# Side-chain choices in a minibinder against a nitroreductase domain

How does a small protein hold on to a surface where alanines and prolines lie among arginines and glutamates? Nonpolar groups have to be covered without stranding the nearby charges away from water. That was the problem posed by a mostly helical site on a nitroreductase domain-containing protein from Actinomycetes.

The target sequence: MEFSDVLRGRRMVRNYRTDPIPDATVDRIVRMVHRAPSAGFAQGHRIVVVTDPARRAALAAVAEPWYLEHGFEPWISRAPVQLVLGVREASYHERYQEPDKLDAGEEIPWPVPFWWFDAGALLVLLQLAAAEEGLATGFYSPAAPAELASLAEIAGLPADVAVTGVLTVGHPADDPRHDPAKLAGRRKPTTDLVTWLH

The starting minibinder, 81 residues long: GIDLKEITKDEDIRILMIGAMQQAKKYSDDEKLVKKFLRNLAKLLEEAKKKGKDSADEIGKIVADLLKEFKEKGPNFEEIN

Structure prediction before any mutation:
Amino acid sequence: MEFSDVLRGRRMVRNYRTDPIPDATVDRIVRMVHRAPSAGFAQGHRIVVVTDPARRAALAAVAEPWYLEHGFEPWISRAPVQLVLGVREASYHERYQEPDKLDAGEEIPWPVPFWWFDAGALLVLLQLAAAEEGLATGFYSPAAPAELASLAEIAGLPADVAVTGVLTVGHPADDPRHDPAKLAGRRKPTTDLVTWLH
Amino acid sequence: GIDLKEITKDEDIRILMIGAMQQAKKYSDDEKLVKKFLRNLAKLLEEAKKKGKDSADEIGKIVADLLKEFKEKGPNFEEIN
Repeated sequence: MEFSDVLRGRRMVRNYRTDPIPDATVDRIVRMVHRAPSAGFAQGHRIVVVTDPARRAALAAVAEPWYLEHGFEPWISRAPVQLVLGVREASYHERYQEPDKLDAGEEIPWPVPFWWFDAGALLVLLQLAAAEEGLATGFYSPAAPAELASLAEIAGLPADVAVTGVLTVGHPADDPRHDPAKLAGRRKPTTDLVTWLH
Repeated sequence: GIDLKEITKDEDIRILMIGAMQQAKKYSDDEKLVKKFLRNLAKLLEEAKKKGKDSADEIGKIVADLLKEFKEKGPNFEEIN
């Protein structure tokens, strides 16, 4: 598969076949964590791979009832794999307190909180890796702090790791709500998003 | 708060109840009512497990259907036998 095909084919899905994904395939996808850039090579990324039916249902219970109430398929619980994504902010503070990273003897003030920035880079990298394997992905991240805490508890994440969300992985299924023309009509022109300084 | 060990001895079912409890609390501050919801959920999940109808999709439907009933009935929500 050409890389351009992977880029064009990546989209969020909201329905899956329940067919299992081989562990070897999931391993190839999550090993892309080693290719994810991070400021100072802080490596604050954390991934919990969840395939167990009970734990997949437990994660789904946090968010899926809302989706079902709003006419979606039960796409979260149907996904054979859920990747709980987290970030350890402390990894950045530890790294940037090392002598080579100090600015006038102090840690930088982090005007851009790179732990969130790097988490987004990892998310897209995992989505592209799944697409290369012929798989589809979806993403959910609850807005309420208590819901994020529930995801962390279910996934067994340490207290110093903040959940960013959950990436579902599986074979795509038919989704009656899917309307690609609707998204196309909402795209902003490139000139709103990209500026050239010649 | 609510001690899930008092609701069920099954650890896997208690894990399932974490998210469901947080969702139920969006609909009611009444701790007794939320406990009724949790006891019903435990009974339904235990029954599904005994019957081997406990895939993630089947569990998710049980949770969602019970949350919908809990929201709709409010104070009239009743424990199943």

Every structure and every effect on binding here was computed, not measured. The starting binder, which could not be placed reliably on the target, served as the first working design.

## I18H

Replacing I18 in the binder's helix 1 with histidine was computed to be unfavorable. The substitution exchanged a branched hydrocarbon for a polar ring, but neither version had a dependable placement, so no contact could explain the result.

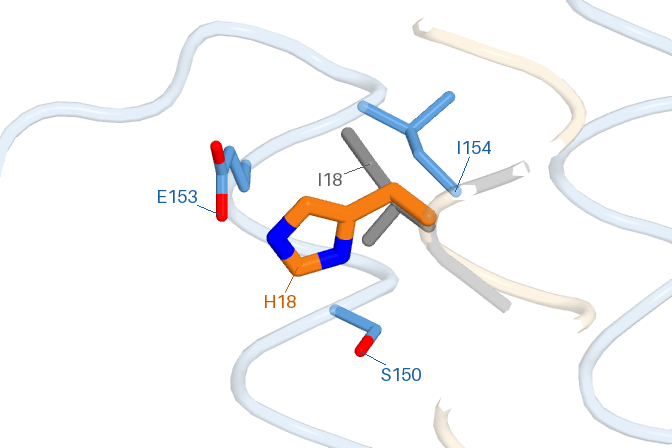
I18H near target S150, E153 and I154, with the old side chain gray, the new one orange and target residues blue. Here and below, any dashes link polar atoms that lie close in one sampled model; the discussion ignores those that don't recur across predictions.

## L16Y and D54W

Combining L16Y in helix 1 with D54W in a loop gave a predicted loss. The binding mode remained uncertain, and the effects of the two aromatic side chains could not be separated.

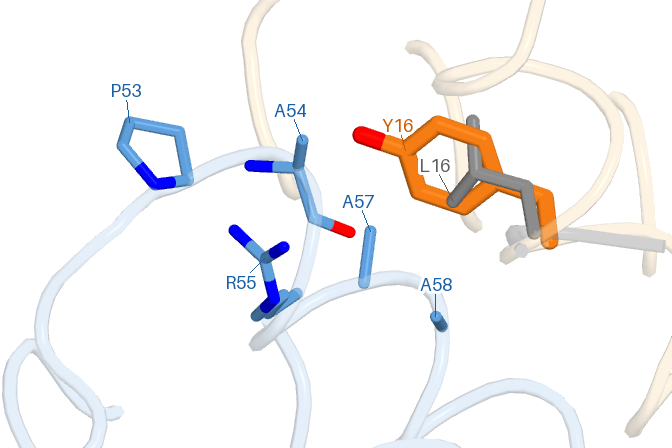
L16Y beside target A54, A57 and A58.

## I18A and K71R

I18A in helix 1, together with K71R in helix 3, was predicted to weaken binding. One substitution removed nonpolar bulk and the other preserved a positive charge, but there was no trustworthy complex to show which mattered.

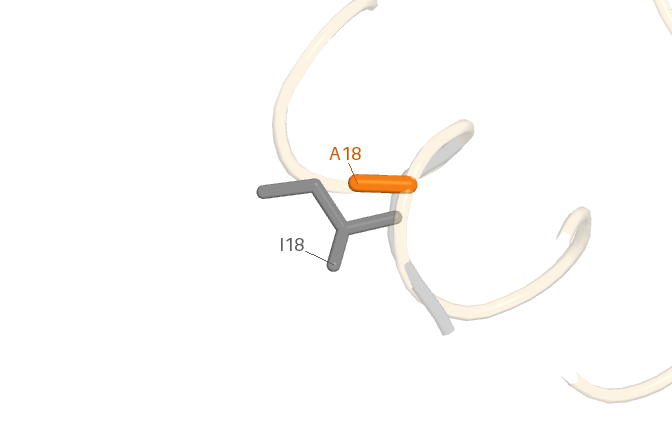
I18A, with the old binder laid onto the new pose and no target residue near enough to draw.

## L16R and I18K

The helix 1 pair L16R and I18K was predicted to impair binding. Turning two hydrocarbons into cations may have spoiled a nonpolar face, although the placement was again too uncertain to tell.

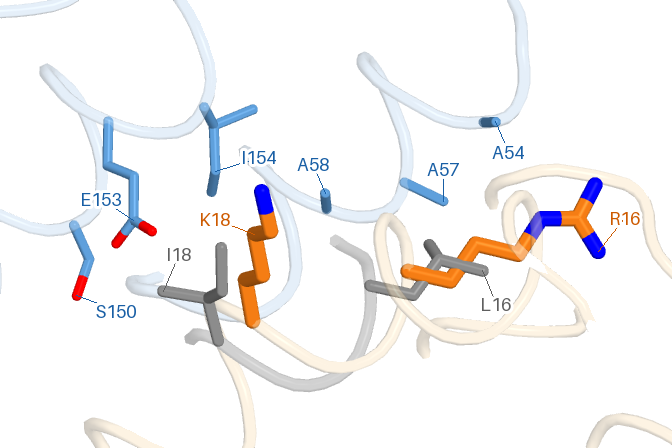
L16R and I18K with target A54, A57, A58, S150, E153 and I154.

## D57E

Lengthening D57 to glutamate in helix 3 produced a large predicted gain. The binder now took up a well-defined position, with its E57 lying against target P74 and R78 and forming a salt bridge to that arginine. Since the charge was unchanged, the likely explanation was reach: an extra methylene could bring the carboxylate to its partner. This became the working design.

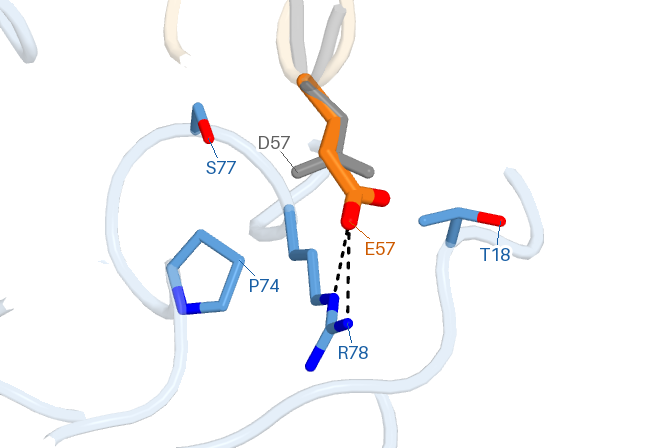
D57E beside target P74, S77 and R78.

## I15K

I15K, in helix 1, was computed to be strongly unfavorable. The isoleucine had rested against target R55 and I154, whereas with lysine the binder no longer docked reliably. The substitution probably sacrificed nonpolar packing while bringing a positive charge up to an arginine.

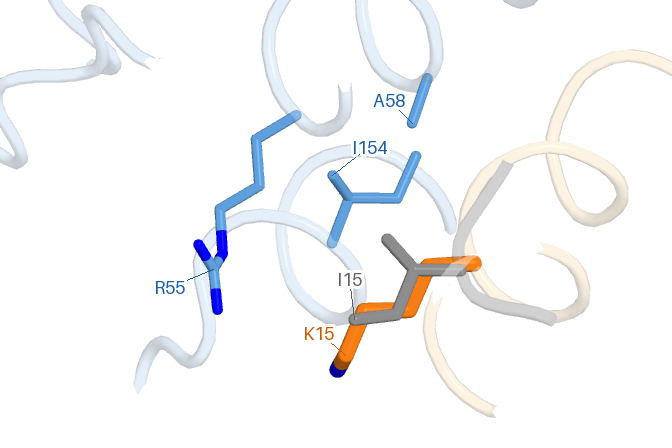
I15K among target R55, A58 and I154.

## L16V

Shortening L16 to valine in helix 1 was predicted to strengthen binding greatly. Leucine had touched target A54, A57 and A58, while valine kept only A54, and a salt bridge from binder D12 to target R55 disappeared. Those losses did not explain the gain, though perhaps a smaller side chain let the helix settle more comfortably. V16 joined E57 in the working design.

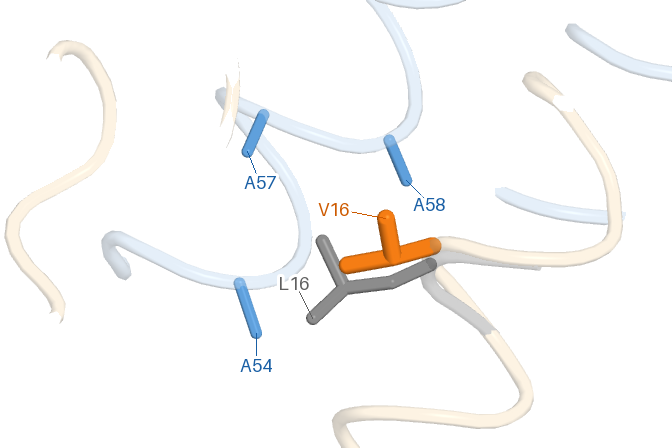
L16V facing target A54, A57 and A58.

## G60D

Putting aspartate in place of G60 in helix 3 brought a large predicted loss. Glycine had only grazed target A57 and E64. Aspartate met target A60, E64 and S77 and made a hydrogen bond to the backbone of A61, but its carboxylate sat close to that of E64. Repulsion, along with the cost of taking a charge out of water, plausibly outweighed the new contacts.

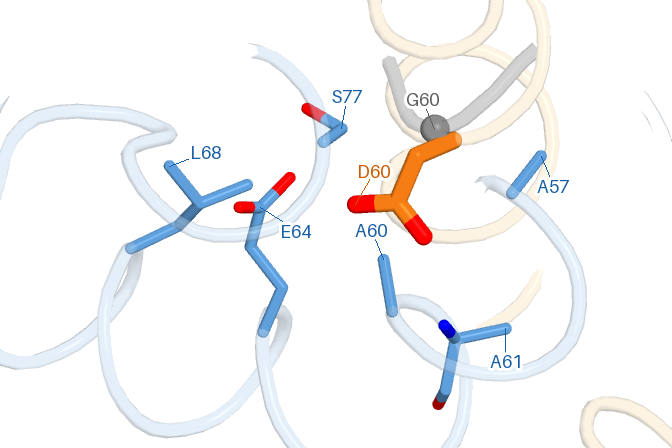
G60D near target A60, A61, E64 and S77.

## E57N and V63L

Together, E57N and V63L in helix 3 were predicted to impair binding severely. Asparagine still touched target R78 but lost the salt bridge and the contact with P74, while leucine leaned on target A61, which valine had hardly reached.

Elsewhere, binder Y27 gained a hydrogen bond to target E69, and binder Q22 and Q23 lost their packing against target A146 and V62, respectively. The missing salt bridge was a reasonable suspect, but this design did not isolate it.

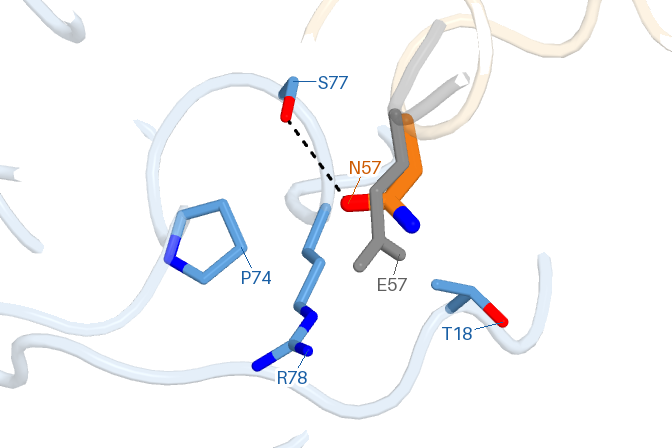
E57N with target P74, S77 and R78.

## A56P and G60I

A56P and G60I, both in helix 3, were computed to be favorable as a pair. Proline kept alanine's contacts with target P53, A57 and S77, giving up R56. Isoleucine spread across target A57, A60, A61, E64 and S77, where glycine had offered almost nothing, and binder V16 shifted from target A54 to A58.

Isoleucine thus covered much the same patch as aspartate had, without the charge. That may have helped, as may proline's rigidity near the start of the helix, but neither could be credited alone. Both entered the working design.

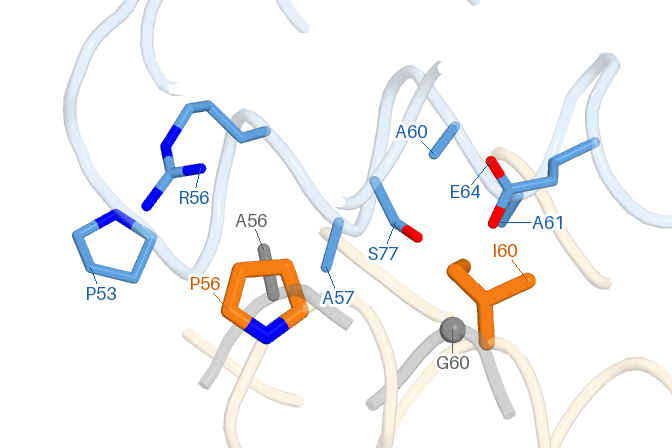
A56P and G60I against target P53, A57, A60, A61, E64 and S77.

## K26I

K26I in helix 1 left predicted binding about the same. Lysine's salt bridge to target E147 gave way to a glancing contact, suggesting that this ion pair contributed little overall, as often happens when water competes for both charges. The working design kept K26.

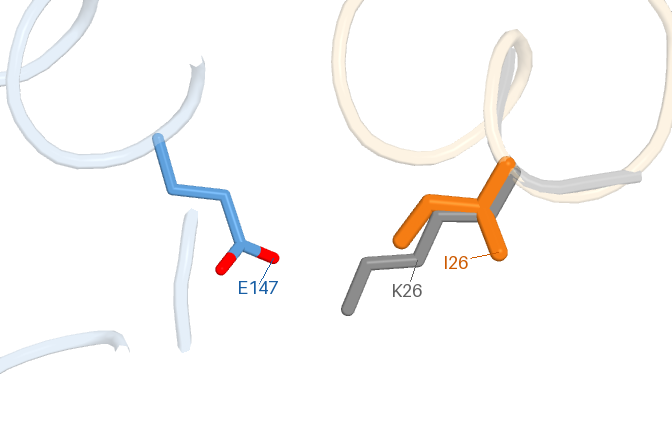
K26I beside target E147.

## G19A

Adding a methyl group through G19A in helix 1 was computed to be roughly neutral. Glycine had brushed target A58, A61, V62 and I154. Alanine sat more firmly against A61 and V62, but binder I60 lost touch with target S77. These changes may have offset each other, and G19 stayed.

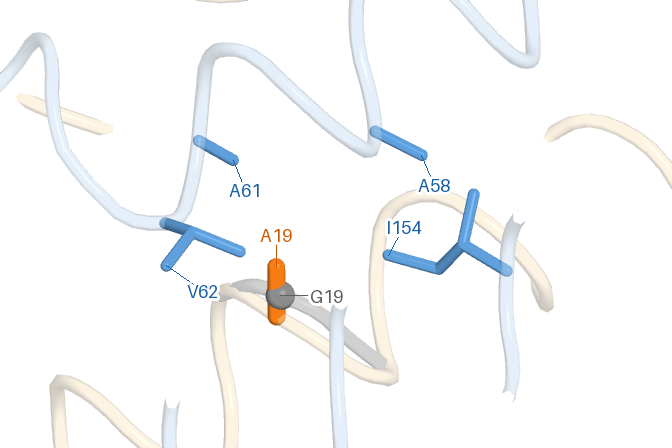
G19A among target A58, A61, V62 and I154.

## K26R

With K26R in helix 1, there was no clear predicted gain or loss. Arginine formed a salt bridge to target E147 just as lysine had, consistent with a tolerant position. The substitution was not carried forward.

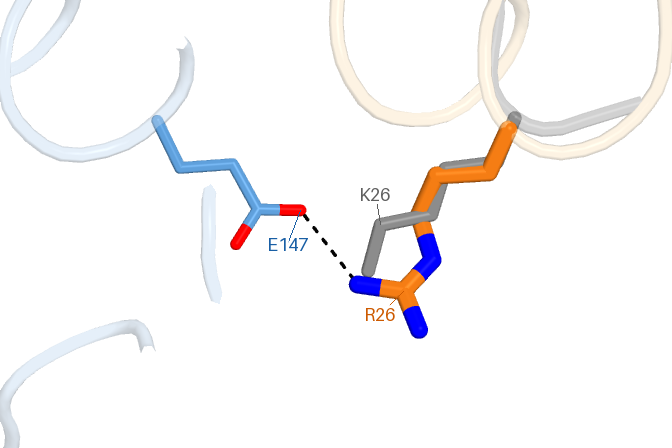
K26R next to target E147.

## L67Q

L67Q in helix 3 made little difference to predicted binding. Glutamine, like leucine, lay against target P65. Over in helix 1, binder Q22 and the backbone of I18 gained hydrogen bonds to target S150, while binder Q23 lost its packing against target V62 and its hydrogen bonds to the V62 backbone and E147. The exchange appeared about even, and L67 was retained.

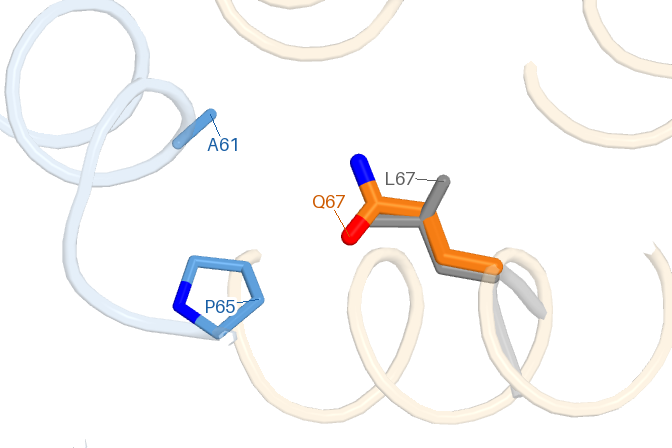
L67Q near target A61 and P65.

## E57Y

Tyrosine in place of E57 in helix 3 was predicted to weaken binding. The ring merely skimmed target S77, abandoning glutamate's packing against target P74 and R78 and its salt bridge. Read alongside aspartate and asparagine, this suggested that the position needed both negative charge and sufficient length. The working design kept glutamate.

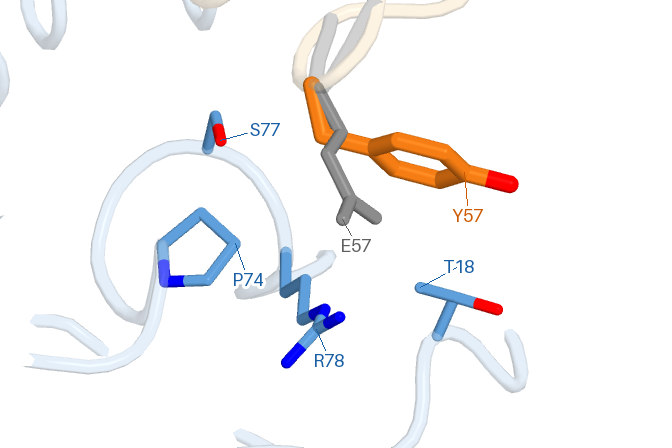
E57Y alongside target P74, S77 and R78.

## Q23R

Predicted binding was essentially unchanged by Q23R in helix 1. Arginine preserved the hydrogen bond to the backbone of target V62, lost the packing against that residue, and replaced a hydrogen bond to target E147 with a salt bridge. Pairing a charge with E147 again seemed to offer little, and Q23 remained.

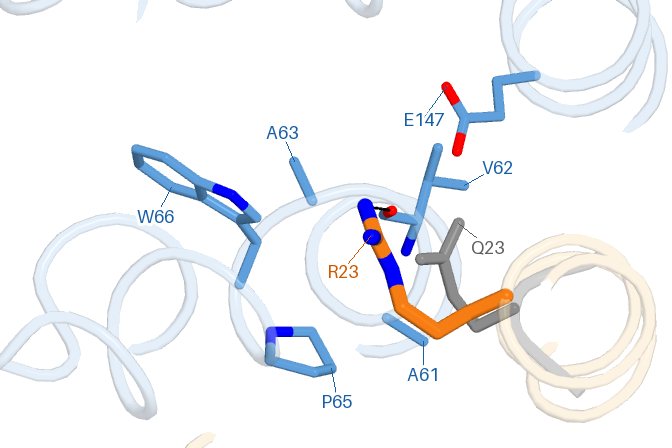
Q23R with target V62, P65, W66 and E147.

## I15L and N76T

I15L in helix 1, combined with N76T in a loop, had no appreciable computed effect. Isoleucine had contacted target A54, R55, A58 and I154, whereas leucine retained only R55. Neither residue at binder position 76 made a lasting contact. The thinner packing did not account for the even result, though keeping a hydrocarbon at position 15 may have sufficed. Neither substitution was adopted.

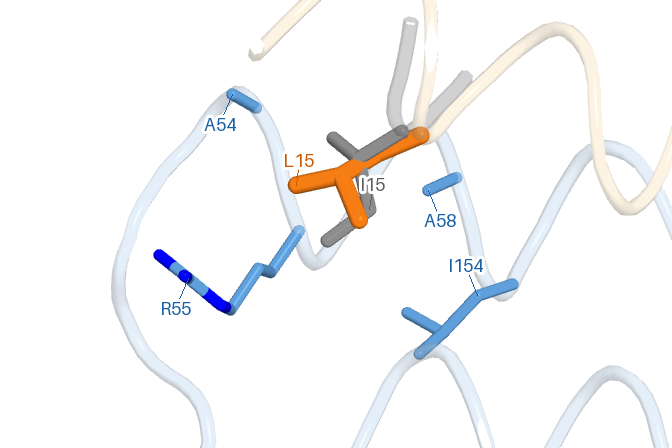
I15L among target A54, R55, A58 and I154.

## The design with L16V, A56P, E57 and G60I

The best design overall carried L16V, A56P, D57E and G60I. It showed a large predicted gain over the start, with a confidently modelled interface.

Its sequence: GIDLKEITKDEDIRIVMIGAMQQAKKYSDDEKLVKKFLRNLAKLLEEAKKKGKDSPEEIIKIVADLLKEFKEKGPNFEEIN

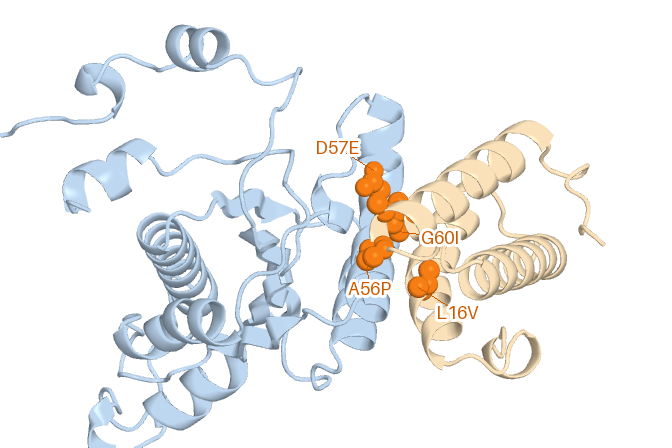
The final complex, with the target pale blue, the binder pale orange and side chains that differ from the start as orange spheres.

So what did this target want from a binder? In helix 3, the predictions favored glutamate at position 57, long enough to pair with target R78, over aspartate or tyrosine. They also favored binder P56 and I60 as a pair over the alanine-rich patch around target A57. Binder I59, A64 and L67 extended that packing, and binder K71 paired with target E69.

In helix 1, the predictions favored a hydrocarbon at position 15, a compact valine at 16, and keeping isoleucine at 18 against target S150, E153 and I154. Binder positions 19, 23, 26 and 67 tolerated the alternatives tried. The clearest thing to avoid was a charge placed in the packed interface beside a like charge, as with binder K15 near target R55 or binder D60 near target E64.